# A minibinder against a Pseudobutyrivibrio WXG100 protein

A tryptophan stood out on the helical face of the target, a WXG100 family type VII secretion target from Pseudobutyrivibrio. Its broad ring lay in a strip of leucines, isoleucines and methionines edged by lysines and glutamates. All structures and outcomes here were computed rather than measured, and real binding may differ.

Target sequence: MAKAGMETDIVSDKLRDLVTKAGNLDDISTGVNNLAAPLSEAWGGADAAAAVDYINALSTKMASMSEEIMKIHGWAETTMNNYIDEANKGANAYE

Starting binder, 73 residues: MSLLEFLIEILDLIFIVFKIAGAKNLKKAESLVKRLNSAAQKLSGILSDEEKKRVDEKAEEVIERMKREAEKQ

The two are predicted to dock like this:
């Protein structure tokens, strides 16, 4: 019982961290994407175009990572809430 | 905390939630591990080849642990 409550507290703390860090990844993705225009202006030509394409692809992959992390968060939150609700139903069955 | 350490922590979190909530979650939890790993493998330039290998190995480890836990239930 105390061990299970400690595990639930650890999960709750980690879920809050996931939301924050996924948001940070999304912010970094946006910041990376914002570098494309200045690089294109500074370099010019085919080398600049290739660098911009690489930056855009990287930004997209980072945003996709953030999205997957948020899906994990949603699953974990729902799953833990259902577990807690089922445990409460079992306790209430004796009343 | 590095991105590698963060991804490893998320994979561990999936296992912990799975262990608490039970074997009925195996398919979904496995899918989430595989999707996160796939996303990490696409992050060339951010994660080194060594770091991507470590994420892949951790993902396989977590899937194996979940399958063994499910067999015990």
């Amino acid at each position: 019982m105390a061990k299970a409550g400690m595990e639930t507290d650890i999960v709750s703390d980690k879920l809050r961290d996931l939301v924050t860090k996924a948001g940070n990844l999304d912010d970094i993705s946006t910041g990376v994407n914002n570098l494309a225009a200045p690089l294109s202006e500074a370099w010019g030509g085919a080398d600049a175009a290739a660098a911009v394409d690489y930056i855009n692809a990287l930004s997209t992959k980072m945003a996709s990572m953030s999205e997957e992390i948020m899906k994990i968060h949603g699953w974990a939150e729902t799953t833990m809430n259902n577990y807690i609700d089922e445990a409460n139903k079992g306790a209430n069955a004796y009343e | 905390m590095s991105l590698l350490e963060f991804l490893i922590e998320i994979l561990d979190l999936i296992f912990i939630v799975f262990k608490i909530a039970g074997a009925k979650n195996l398919k979904k939890a496995e899918s989430l591990v595989k999707r996160l790993n796939s996303a990490a493998q696409k992050l060339s330039g951010i994660l080194s080849d060594e770091e991507k290998k470590r994420v892949d190995e951790k993902a396989e480890e977590v899937i194996e642990r979940m399958k063994r836990e499910a067999e015990k239930q």

The binder's first two helices flanked that tryptophan, target Trp75, and ran along the strip past Ile72 and Met65. The loop after helix 2 reached target Leu58 and Met62. Each variant was made from the running best, initially the starting design.

## The strip from Trp75 to Met65

Ile14 to Lys, in binder helix 1, was a large predicted loss for binding. The isoleucine had rested against target Ile72 and Trp75, whereas the variant could not be placed reliably on the target. A charged amine was probably costly on this nonpolar patch, where it would give up water without gaining a partner.

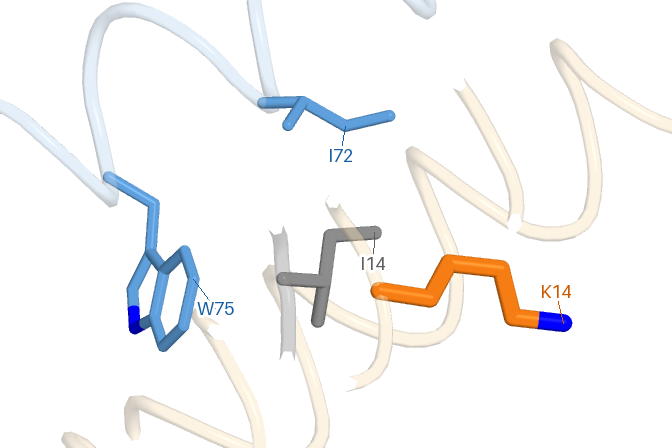
Ile14 to Lys laid onto the earlier pose, with the old side chain in gray, the new one in orange, and target Ile72 and Trp75 in blue. Only one of the repeated predictions is pictured each time, with dashes for its possible hydrogen bonds; the text goes by what most predictions agree on, which may be fewer bonds.

Introducing Leu7 to Asp into binder helix 1 kept predicted affinity about the same. Leucine had leaned on target Met65, which the shorter, charged aspartate only grazed. That hydrophobic contact apparently contributed little, and the edit was not retained.

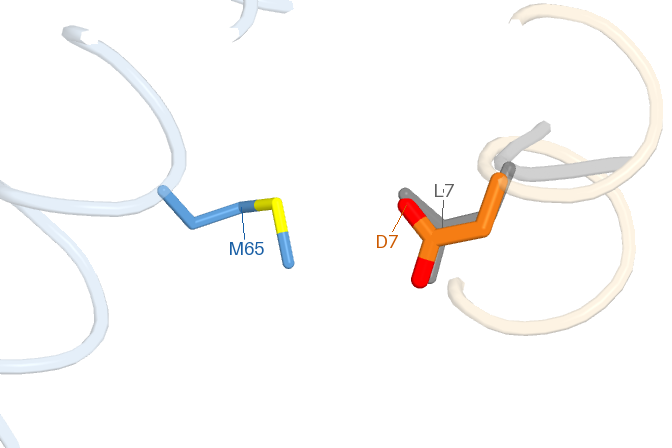
Leu7 to Asp beside target Met65.

With the running best as the baseline, binder Met1 to Lys and Arg35 to Lys together left expected affinity about level. Position 1 lost its contact with target Lys21. In helix 2, Arg35 had formed a salt bridge with target Glu68 near the like charge of Lys71, while Lys35 hardly reached the glutamate. Binder Asn25 gained contact with target Trp75, and binder Lys42 lost a backbone hydrogen bond to target Lys61. These shifts may have been minor or may have cancelled out. Neither edit was kept.

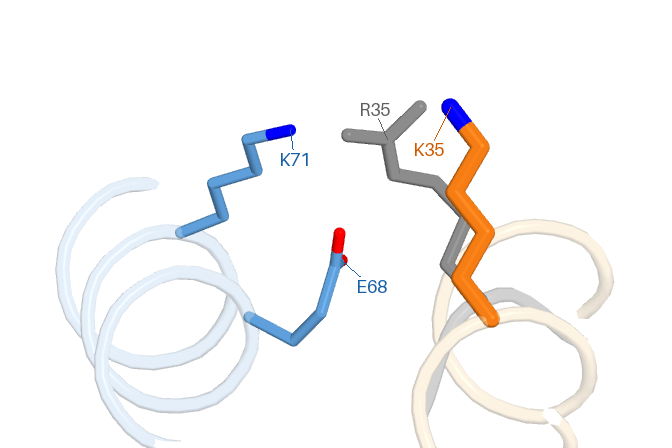
Arg35 to Lys with target Glu68 and Lys71.

Ile10 to Leu in helix 1, with Leu36 to Ala in helix 2, was a modelled loss for binding. Binder Leu10 still met target Leu18 and Ile72 but no longer Ile69, and the small Ala36 only brushed target Met65 and Ile72, which the leucine had covered. Both edits thinned the central hydrophobic packing, so either could have been responsible, and both were dropped.

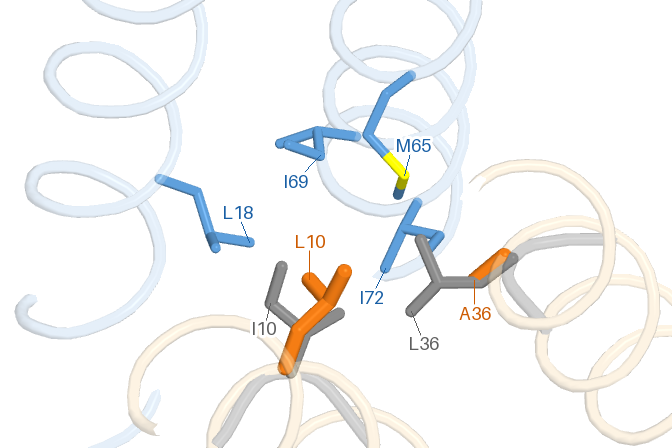
Ile10 to Leu and Leu36 to Ala among target Leu18, Met65, Ile69 and Ile72.

## The binder's N-terminus and first helix

Introducing Met1 to Ser into the binder raised its predicted affinity, and this variant became the running best. Methionine had lain against target Lys21, while serine made no lasting contact with the target. Serine often suits the start of a helix, so the benefit may have arisen within the binder, but the contacts did not explain it.

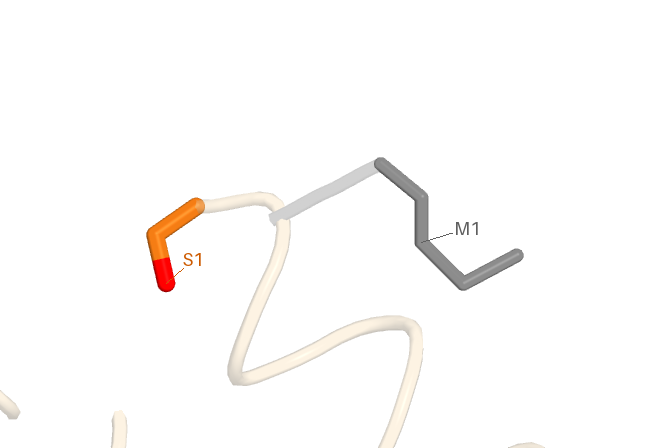
Met1 to Ser, with the old binder laid onto the new pose and no target residue near enough to draw.

Against the new running best, binder Leu13 to Pro lowered computed affinity and was discarded. Both residues touched target Lys14, so a lost contact was not the evident cause. Proline lacks the backbone amide hydrogen that helical hydrogen bonding requires, and it probably strained the middle of helix 1.

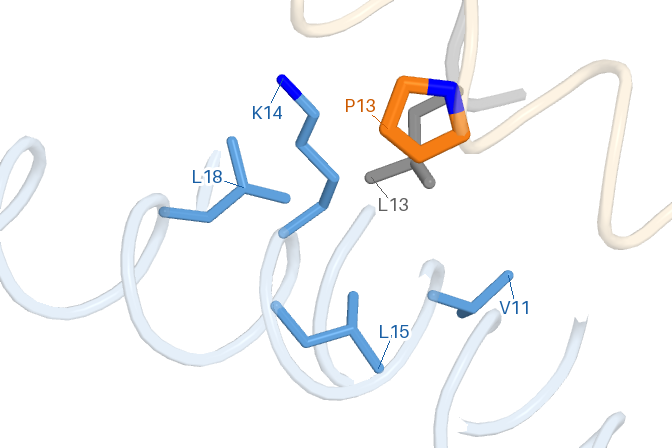
Leu13 to Pro near target Val11, Lys14, Leu15 and Leu18.

## Along the site from Leu58 to Tyr83

Ile16 to Leu in helix 1, with Ile46 to Tyr in the loop after helix 2, was a predicted gain for binding. Binder Leu16 settled against target Val11, which isoleucine had scarcely reached. Binder Tyr46 preserved the contacts with target Leu58 and Met62 and added a hydrogen bond to the Leu58 backbone, as a ring bearing a hydroxyl can. Binder Ile20 also picked up contact with target Glu7. Either edit could have supplied the gain, and both passed into the running best.

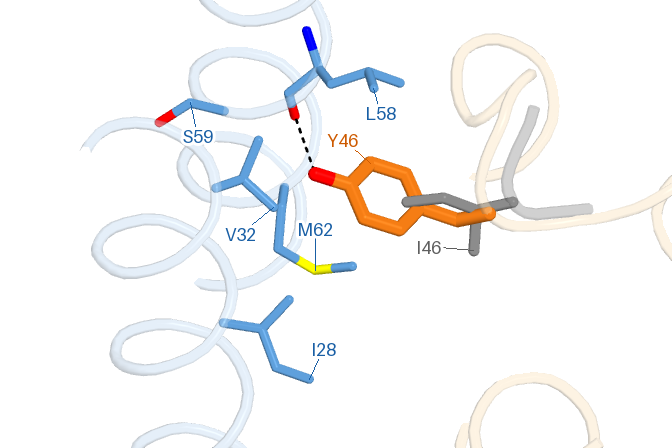
Ile46 to Tyr with target Ile28, Val32, Leu58, Ser59 and Met62.

Introducing Ala40 to Tyr into binder helix 2 lowered its expected affinity. The ring lay against target Met65, which alanine had only skimmed, and contacts appeared elsewhere, including hydrogen bonds to target Lys61 and Tyr54. However, binder Leu36 lost target Met65, and binder Leu3 and Phe6 lost target Leu25. The bulky ring seemed to have made its contact at the expense of existing packing, and Ala40 stayed.

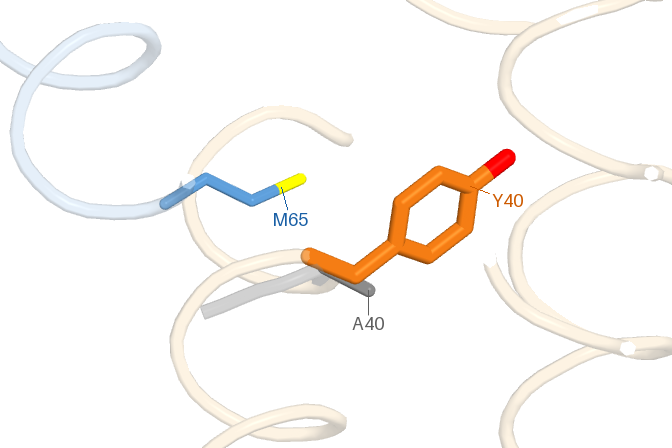
Ala40 to Tyr beside target Met65.

Relative to the running best, binder Val17 to Ile and Arg35 to Tyr together lowered predicted affinity sharply. In helix 1, Ile17 met the same target residues as valine: Val11, Trp75, Ala76, Thr79 and Met80. In helix 2, Tyr35 gave up the salt bridge to target Glu68. The earlier Lys35 variant had lost that bridge without a net penalty, so crowding by isoleucine's extra carbon or a poor fit of the tyrosine may have mattered more. The edits were not tested apart, and neither was kept.

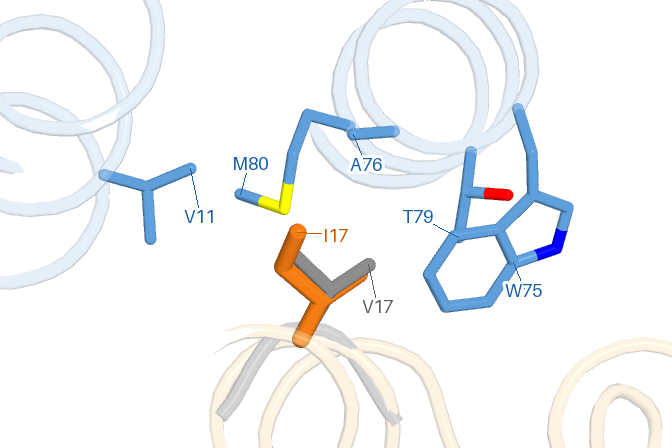
Val17 to Ile among target Val11, Trp75, Ala76, Thr79 and Met80.

Glu9 to Ala in helix 1, with Leu43 to Arg just after helix 2, was a large computed loss for binding. Binder Glu9 had formed a salt bridge with target Lys21, and binder Leu43 had sat against target Lys61 and Met65. No dependable bound arrangement emerged for the variant, which was set aside. It removed a charge pair and brought a positive charge toward a lysine, but this comparison alone could not separate those effects.

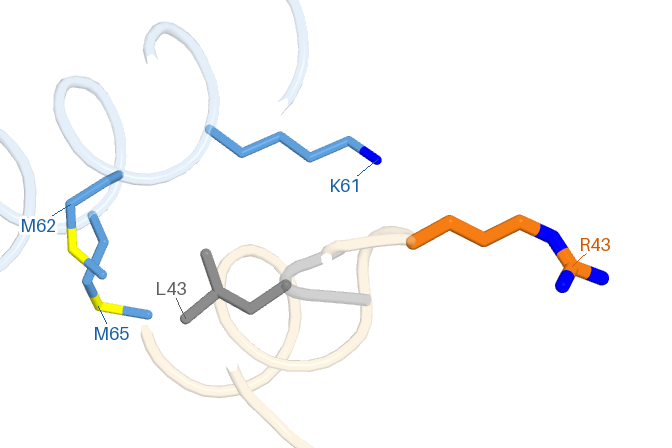
Leu43 to Arg laid onto the earlier pose, with target Lys61, Met62 and Met65.

Introducing Ile20 to Tyr in binder helix 1 and Asn25 to Trp in the following loop greatly lowered modelled affinity. Tyr20 retained target Glu7, Met80 and Tyr83 as neighbours and added a hydrogen bond to Glu7, while Trp25 pressed against target Trp75 and Thr79, which asparagine had only grazed. Meanwhile, binder Val17 lost target Val11. One or both rings may have disturbed the fit at this end, although the contacts hardly accounted for so large a drop. Both edits were rejected.

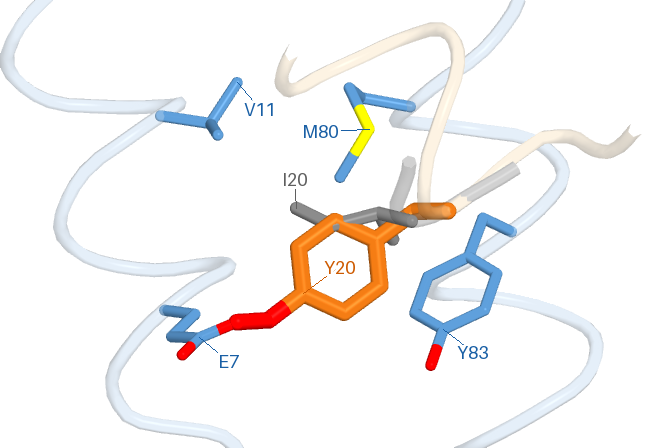
Ile20 to Tyr with target Glu7, Val11, Met80 and Tyr83.

## The patches at Ile72 and Lys61

With the running best as the baseline, binder Ile14 to Leu and Ser44 to Tyr lowered expected affinity by a wide margin. Ile14 had fitted against target Ile72 and Trp75, and Ser44, in the loop, had made only glancing contact with target Leu58 and Lys61. The variant's position on the target was uncertain, and it was dropped. Leucine's different branching may have spoiled the fit, but the bulky tyrosine could equally have been the cause.

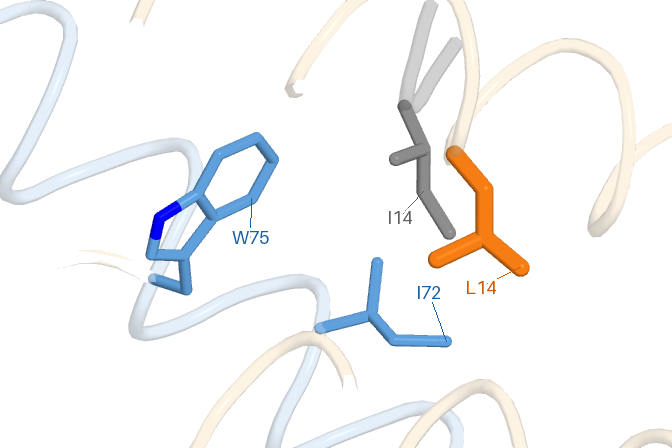
Ile14 to Leu laid onto the earlier pose, with target Ile72 and Trp75.

Leu43 to Asp, alone in the binder loop, was a large predicted loss for binding. Leucine's packing against target Lys61 and Met65 gave way to faint contacts. Binder Lys42 and Ser44 gained contacts with target Lys61, but binder Leu36 lost target Met65 and binder Tyr46 lost its hydrogen bond to target Leu58. Together with the arginine variant, this suggested that the position needed a nonpolar side chain against the methionine and the lysine's hydrocarbon stem. Leu43 remained.

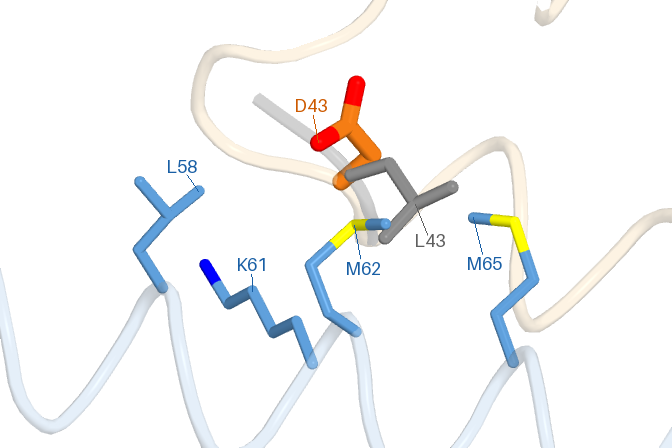
Leu43 to Asp with target Leu58, Lys61, Met62 and Met65.

Introducing Ile14 to Trp into binder helix 1 lowered its computed affinity steeply, and the edit was discarded. Where isoleucine had nestled against target Ile72 and Trp75, the tryptophan variant yielded no trustworthy complex. Hydrophobic character alone was apparently insufficient. The lysine, leucine and tryptophan variants were all consistent with a nonpolar space closely matched to isoleucine's size and shape.

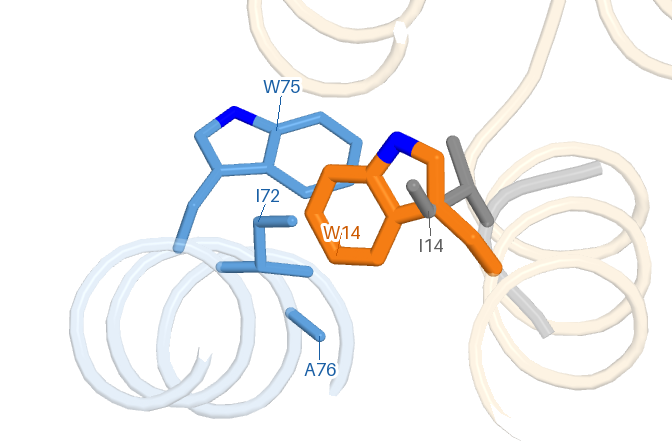
Ile14 to Trp with target Ile72, Trp75 and Ala76.

## The polar edges of the site

Compared with the running best, binder Glu9 to Asp and Lys27 to Glu kept predicted affinity near baseline. The shorter Asp9 in helix 1 lost the salt bridge to target Lys21, while position 27 in helix 2 had no persistent target contact in either form. Exposed salt bridges compete with water and often add little. This one appeared dispensable, which made Leu43 to Arg the likelier cause of the loss seen with Glu9 to Ala. The running best was unchanged.

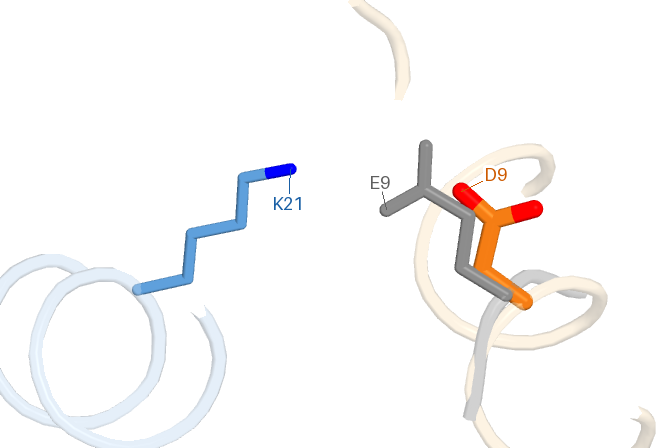
Glu9 to Asp beside target Lys21.

Phe15 to Ala in helix 1, with Ala39 to Lys in helix 2, was a modelled gain for binding, and both edits were kept. Binder position 15 had no stable contact with the target before or after. Binder Lys39 maintained alanine's contact with target Met65, reached Glu68 and formed a hydrogen bond to Ser64. A hydrocarbon stem tipped with an amine plausibly suited this border between nonpolar and polar surface, although an indirect benefit from removing the phenylalanine could not be excluded.

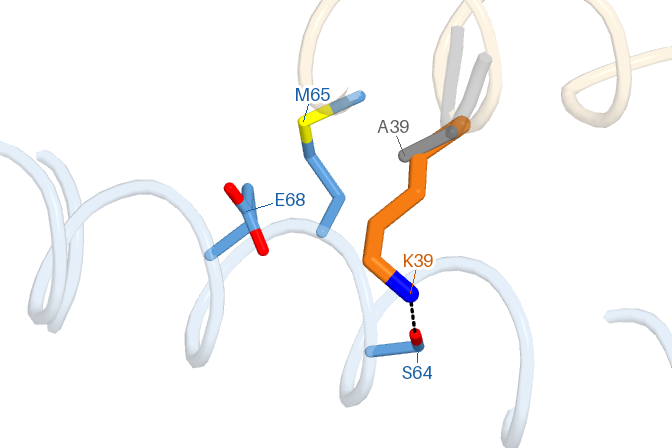
Ala39 to Lys with target Ser64, Met65 and Glu68.

## The whole interface

That variant was the best overall, with a confidently modelled interface and far better predicted binding than the start. It carried Met1 to Ser, Phe15 to Ala, Ile16 to Leu, Ala39 to Lys and Ile46 to Tyr.

Final binder: SSLLEFLIEILDLIALVFKIAGAKNLKKAESLVKRLNSKAQKLSGYLSDEEKKRVDEKAEEVIERMKREAEKQ

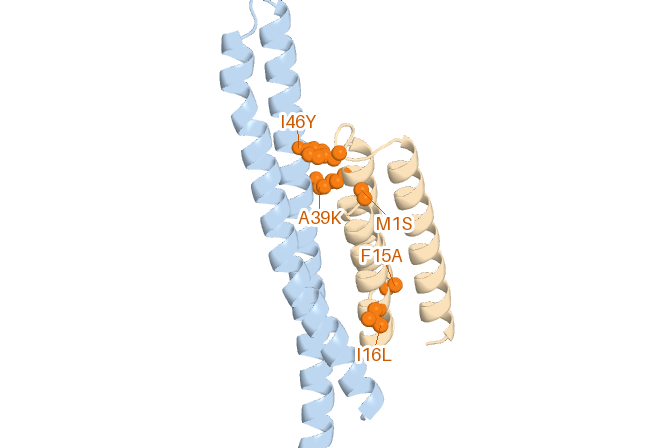
The final complex, with the target in pale blue, the binder in pale orange, and side chains that differ from the start as orange spheres.

The predictions favored closely fitted aliphatic side chains along the target's nonpolar strip. The clearest cases were binder Ile14 against target Ile72 and Trp75, and binder Leu43 against target Lys61 and Met65. Binder Ile10, Val17, Ile20 and Leu36 extended that surface, though they were edited only in pairs, and Phe6 and Leu32 took part without being tested.

At the margins, the favored binder had serine at position 1, leucine at 16 against target Val11, and side chains that could both pack and hydrogen bond at 39 and 46. Of these, only the serine was tested alone. Binder Leu7 and the salt bridges from Glu9 and Arg35 appeared more forgiving. The predictions argued against charge at binder positions 14 and 43, proline within helix 1, thinner central packing, and large rings at 14 or 40. Variants with rings at 20 and 25 or at 40 gained contacts yet lost predicted affinity, suggesting that a new contact helped only if the existing fit survived.